# Interface substitutions in a minibinder against an Oryzias CARD domain-containing protein

The starting design is a 73-residue, three-helix minibinder that rests against a largely helical surface of a CARD domain-containing protein from Oryzias.

Target: TRQQPPPPSMVRDFVQKYKMELITSVADPDPLFDLLLHKKVLSDHSYSEIKALPTDEKKMSKLLMGPYLEAKPACDIVYDFLKKEQPYLVFDLLQK

Starting design: NPNSGAARARRARLRRATKRFYRLYRKFRRAQRDPDFARRFQAGEPLTPAELRLVRQLVRAYRRLNRAKREVQ

Folding the sequences together gives this model.
Amino acid sequence: TRQQPPPPSMVRDFVQKYKMELITSVADPDPLFDLLLHKKVLSDHSYSEIKALPTDEKKMSKLLMGPYLEAKPACDIVYDFLKKEQPYLVFDLLQK
Amino acid sequence: NPNSGAARARRARLRRATKRFYRLYRKFRRAQRDPDFARRFQAGEPLTPAELRLVRQLVRAYRRLNRAKREVQ
């Protein structure tokens, strides 16, 4: 069989495609923000701003609607986190 | 008012949603002990009708749990 090149990365497309669903569906996102700080996707300032917001939904909205996930590596980190920690959510969204 | 009847009802819904989610999550984790299911699930490949029902039940329970948490906060 002929070797095929891999398809374009769907990881960046996943976060952008399902942005609105993720804002309302991801609960208790503080561990994700901790990871993004560790991976230097978030600055100390941005991390503090997001963590100060009063609800999970507002925190996720700030993260996903802001400029922090424009690069592919940042989207990859979010996807990998969600796939490991909430695989049922990721699978369900991908079946759409 | 944390002692109102409405507040007690919201906390009761949170407890019930938590129990249902946890029960389904344990079923999901037991299903993942089957290496074929775990592989297909990780790869995004088709699931059997029973496997798909379990995953959909778990997601619905997760969303209900999240709603119940928001109502308490």

Binder residues Y25, F28, F41, L47, V55, L58 and V59 cover a hydrophobic patch formed by target P87, Y88 and F91, while binder Q42, Y62, R63 and N66 add polar contacts. All structures and binding effects here are computed predictions, not laboratory measurements. Each candidate is made from and compared with the template, the best design so far.

## 1. Y25V and F41V

Binder Y25 lies against target Y88, and binder F41 against target P87 and F91. With valine at both positions, predicted binding is reduced. No reliable pose emerges; valines may cover the patch too thinly, though neither substitution is isolated.

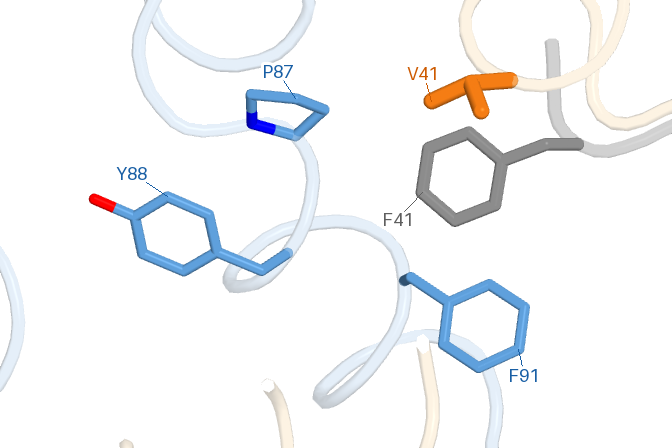
F41V with target P87, Y88 and F91, showing the old side chain in gray, the new in orange and target residues in blue. Throughout, dashed lines are the polar contacts of just the one model drawn; the text goes by what most predictions agree on, which may be fewer bonds.

## 2. V59K and R63Y

V59 contacts target Y88 and D92, and binder R63 forms a salt bridge with that aspartate. The predicted effect is strongly negative. The binder's placement becomes uncertain, possibly because lysine brings charge into a closely packed site.

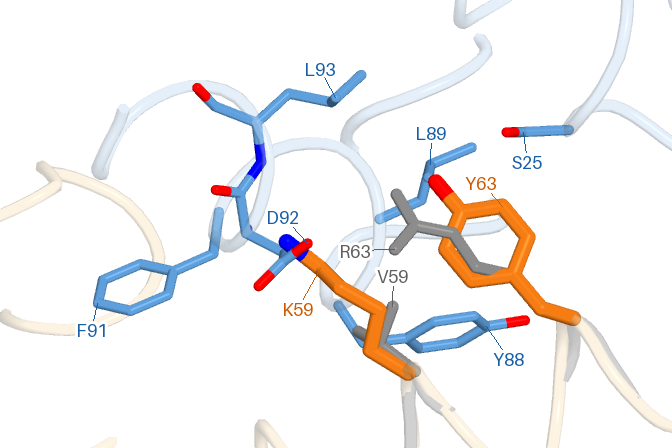
V59K and R63Y, overlaid on the template's pose, with target Y88 and D92.

## 3. Q42L and V59R

The backbone of binder Q42 hydrogen-bonds to target K83, while V59 meets target Y88 and D92. This pair is expected to hurt. No dependable complex is modelled; since leucine retains the backbone groups, arginine is the likelier cause.

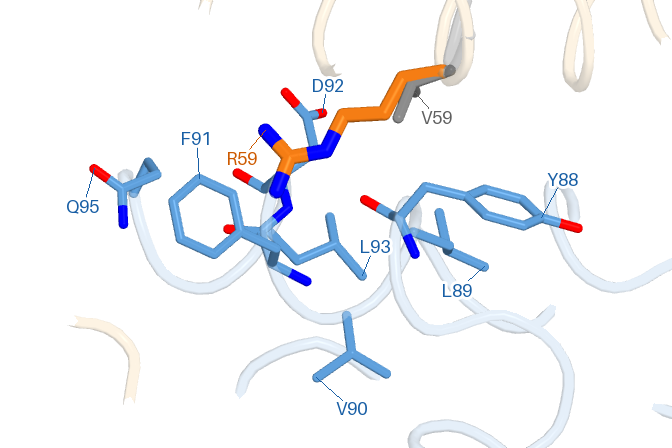
V59R, overlaid on the template's pose, with target Y88, F91 and D92.

## 4. F28L and R63E

F28 rests on target P87, and R63 pairs with target D92. The candidate is far inferior by the score. Its pose is unresolved. Glutamate may repel the aspartate and leucine may cover the proline less well, but these effects cannot be separated.

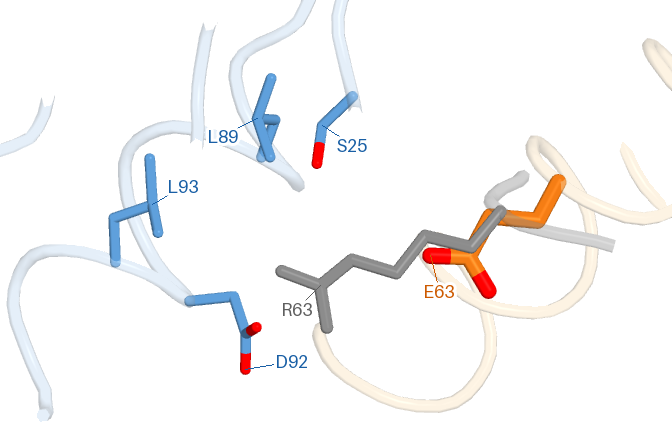
R63E with target S25, L89, D92 and L93.

## 5. V59R

Here only the valine against target Y88 and D92 changes. Predicted binding is sharply reduced, with no trustworthy pose. Arginine alone thus suffices for a loss, suggesting that the nearby aspartate cannot compensate for fitting a long, charged side chain here.

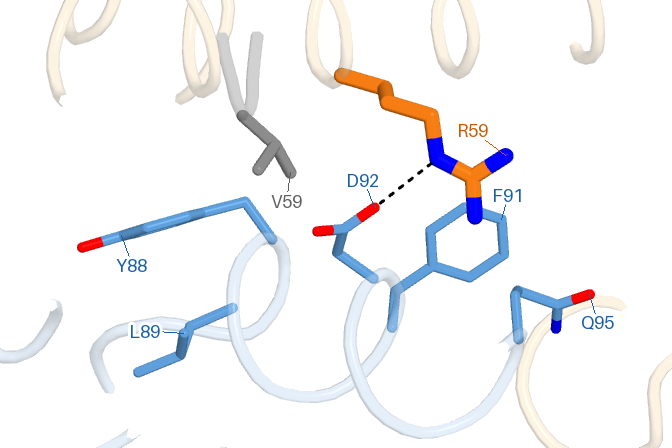
V59R with target Y88, L89 and D92.

## 6. F21R

F21, in binder helix 1, only grazes target Y88. The predicted effect is negative, and the binding mode becomes uncertain. So slight an original contact does not explain the loss.

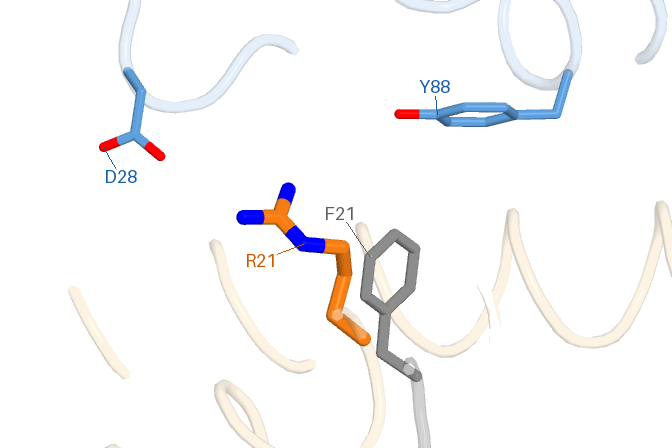
F21R with target D28 and Y88.

## 7. V59I

Isoleucine adds one carbon to the valine beside target Y88 and D92. This is expected to hurt. No clear pose results; because hydrophobicity and branching are preserved, the site probably has little room to spare.

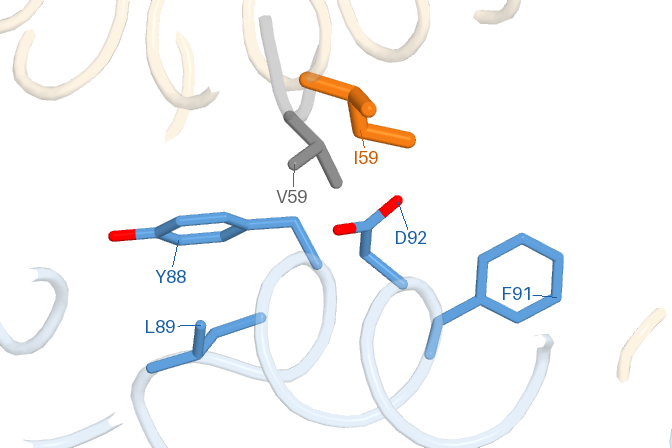
V59I with target Y88, L89, F91 and D92.

## 8. V59R and N66I

V59 adjoins target Y88 and D92; binder N66 hydrogen-bonds to the backbone of target S25 and touches target A27. The candidate is inferior by the score, so the starting design remains the template. The complex is poorly defined, and arginine could account for the loss, leaving the role of N66I unclear.

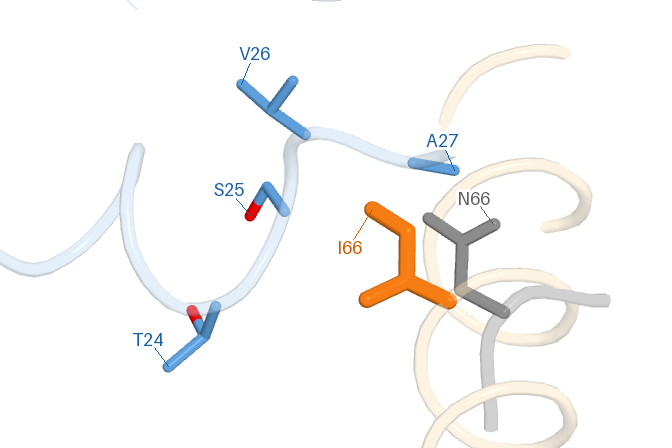
N66I with target T24, S25, V26 and A27.

## 9. F41L

F41, in binder helix 2, covers target P87 and F91. With leucine, predicted binding is greatly improved, and this candidate becomes the template.

L41 keeps both partners. Binder V55 moves from target F91 to Y88, which binder F28 also gains and binder Y62 loses. Binder Q42 settles against target K83, while binder N66 leaves target A27. Leucine plausibly preserves hydrophobic cover while its smaller bulk lets the helices seat better.

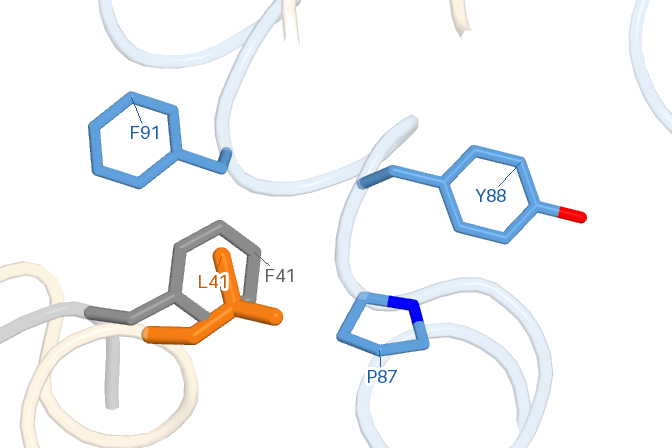
F41L with target P87, Y88 and F91.

## 10. Q42Y and V59K

Q42 touches target K83 and bonds to it through the binder backbone; V59 sits on target Y88 and D92. The predicted effect is strongly negative. The binder cannot be placed reliably, consistent with earlier replacements of V59, although tyrosine may contribute.

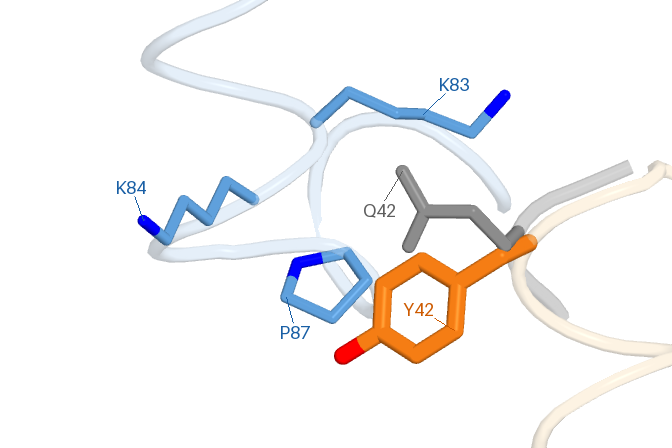
Q42Y, overlaid on the template's pose, with target K83, K84 and P87.

## 11. F28L and L52R

F28 contacts target Y88, and L52 contacts target F91. Together the substitutions are expected to hurt badly. No settled pose is found. Both could weaken packing around the target's aromatic rings, but their shares are unknown.

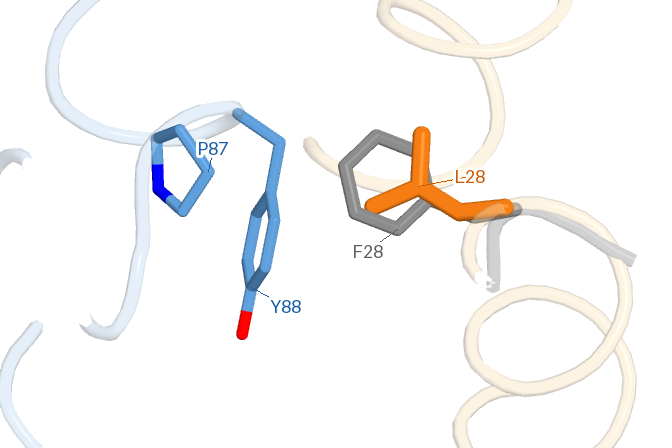
F28L, overlaid on the template's pose, with target P87 and Y88.

## 12. Y25K and R70E

Y25 leans on target Y88, and R70, late in binder helix 3, on target T24. The candidate is far superior by the score, and both substitutions are carried forward.

K25 has no persistent partner. E70 hydrogen-bonds to target T55 and forms a salt bridge with target K58, despite lying against the like-charged target E57. Binder V59 gains target L89, while binder Y62 loses several hydrogen bonds. The new charge pair is a plausible source of the gain, but neither substitution is tested alone.

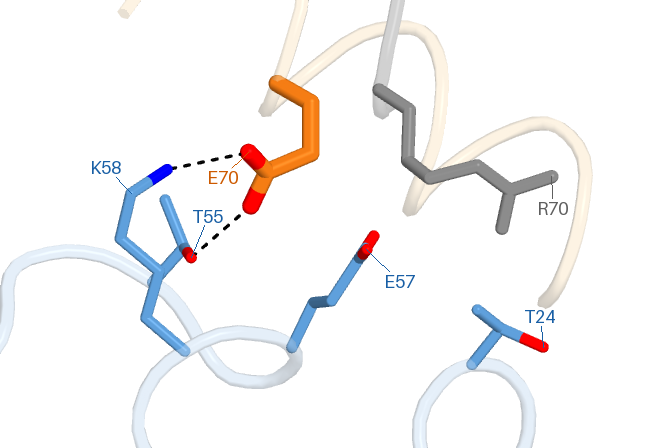
R70E with target T24, T55, E57 and K58.

## 13. L47M and E70V

The binder's loop residue L47 touches target F91, while E70 engages target T55, E57 and K58. Predicted binding is greatly reduced. M47 keeps its partner, but V70 merely brushes target E57 and the binder shifts. Losing the glutamate's salt bridge and hydrogen bond is the likelier cause, though methionine is not excluded.

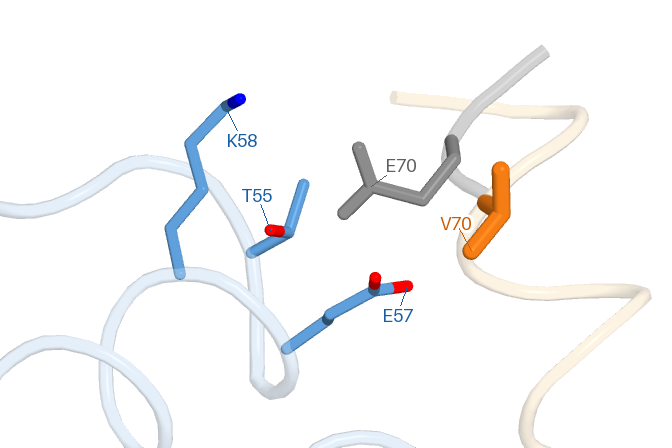
E70V with target T55, E57 and K58.

## 14. E45R

E45, in a binder loop, makes marginal contact with target F91. The predicted effect is strongly negative. R45 stays equally peripheral, while binder V59 loses target L89 and binder Y62 loses target T24 and D56. Local contacts do not explain this; charge reversal may unsettle the loop of an already arginine-rich binder.

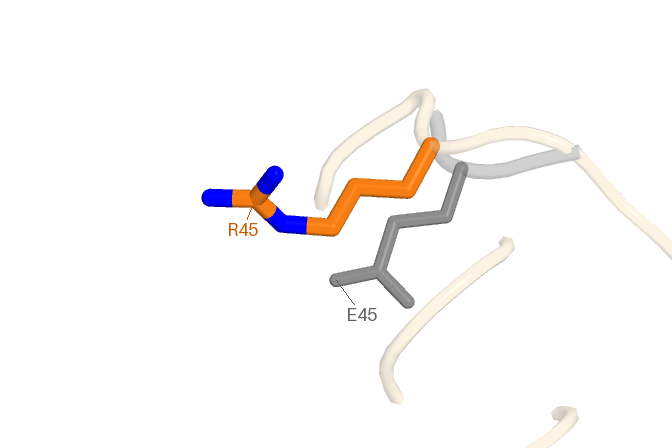
E45R, with no target residue near enough to be drawn.

## 15. L52Y

L52, in binder helix 3, lies at the edge of target F91. Predicted binding is essentially unchanged, and the template keeps leucine. Y52 reaches target F91 and Q95 and hydrogen-bonds to target D92, which also gains a salt bridge from binder R56. These additions may only repay the cost of displacing water from polar groups.

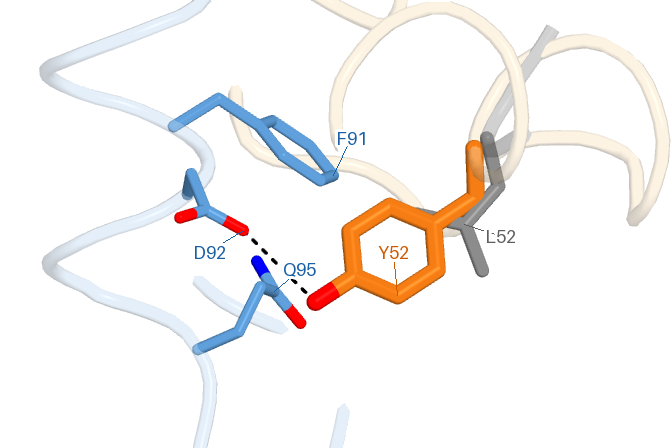
L52Y with target F91, D92 and Q95.

## 16. Q42R and Y62A

Q42 hydrogen-bonds with target K83. Y62 lies along target T24 to A27, bonding to the target's V26 backbone and D56. The predicted effect is positive, and both substitutions enter the template.

R42 keeps its backbone bond to target K83, while A62 makes only faint contact. Binder Y22 now bonds to target D28, binder F28 gains target P87, and binder N66 bonds to the backbone of target T24 instead of target E57. Removing the bulky ring may let its neighbors fit better, although R42 could also contribute.

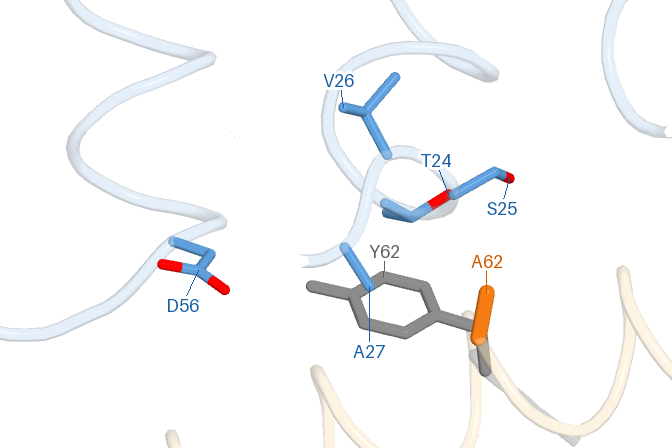
Y62A with target T24, S25, V26, A27 and D56.

## 17. R63I

R63 hydrogen-bonds to target S25 and pairs with target D92, but sits near the positive target K96. The predicted effect is about neutral, so arginine stays. I63 retains only packing against target S25. The salt bridge appears dispensable here, perhaps because its loss is offset by relief of charge repulsion.

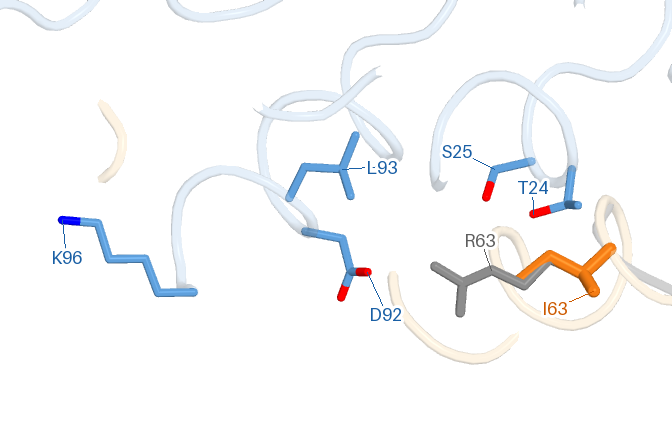
R63I with target S25, D92 and K96.

## The best design and what the predictions favor

Candidate 16 is the best overall. It carries Y25K, F41L, Q42R, Y62A and R70E, has a confidently modelled interface, and shows greatly improved predicted binding over the start.

Final design: NPNSGAARARRARLRRATKRFYRLKRKFRRAQRDPDFARRLRAGEPLTPAELRLVRQLVRAARRLNRAKEEVQ

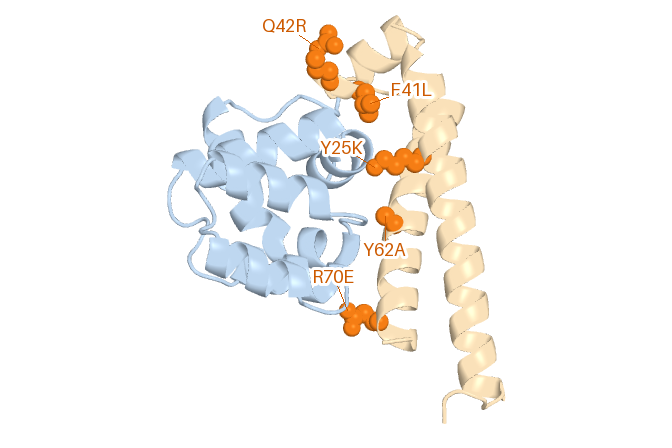
The final complex, with the target in pale blue, the binder in pale orange and side chains that differ from the start as orange spheres.

The predictions favor closely fitted hydrophobic cover over target P87, Y88 and F91, supplied by binder F28, L41, L47, V55, L58 and V59. Single substitutions give the clearest preferences: leucine over phenylalanine at binder position 41, and valine over isoleucine or arginine at 59.

Beyond this patch, they favor polar partners: binder N66 for the target backbone at T24 and V26, binder Y22 for target D28, binder K69 for target D56, and binder E70 for target T55 and K58. Support for glutamate at 70 and a small residue at 62 comes only from paired substitutions. Binder positions 52 and 63 tolerate tyrosine and isoleucine, respectively, without predicted gain.

The predictions disfavor larger or positively charged side chains at binder position 59 and arginine at 21 or 45. On paired evidence alone, they also caution against leucine at 28, glutamate at 63, and valine at 41 or 70.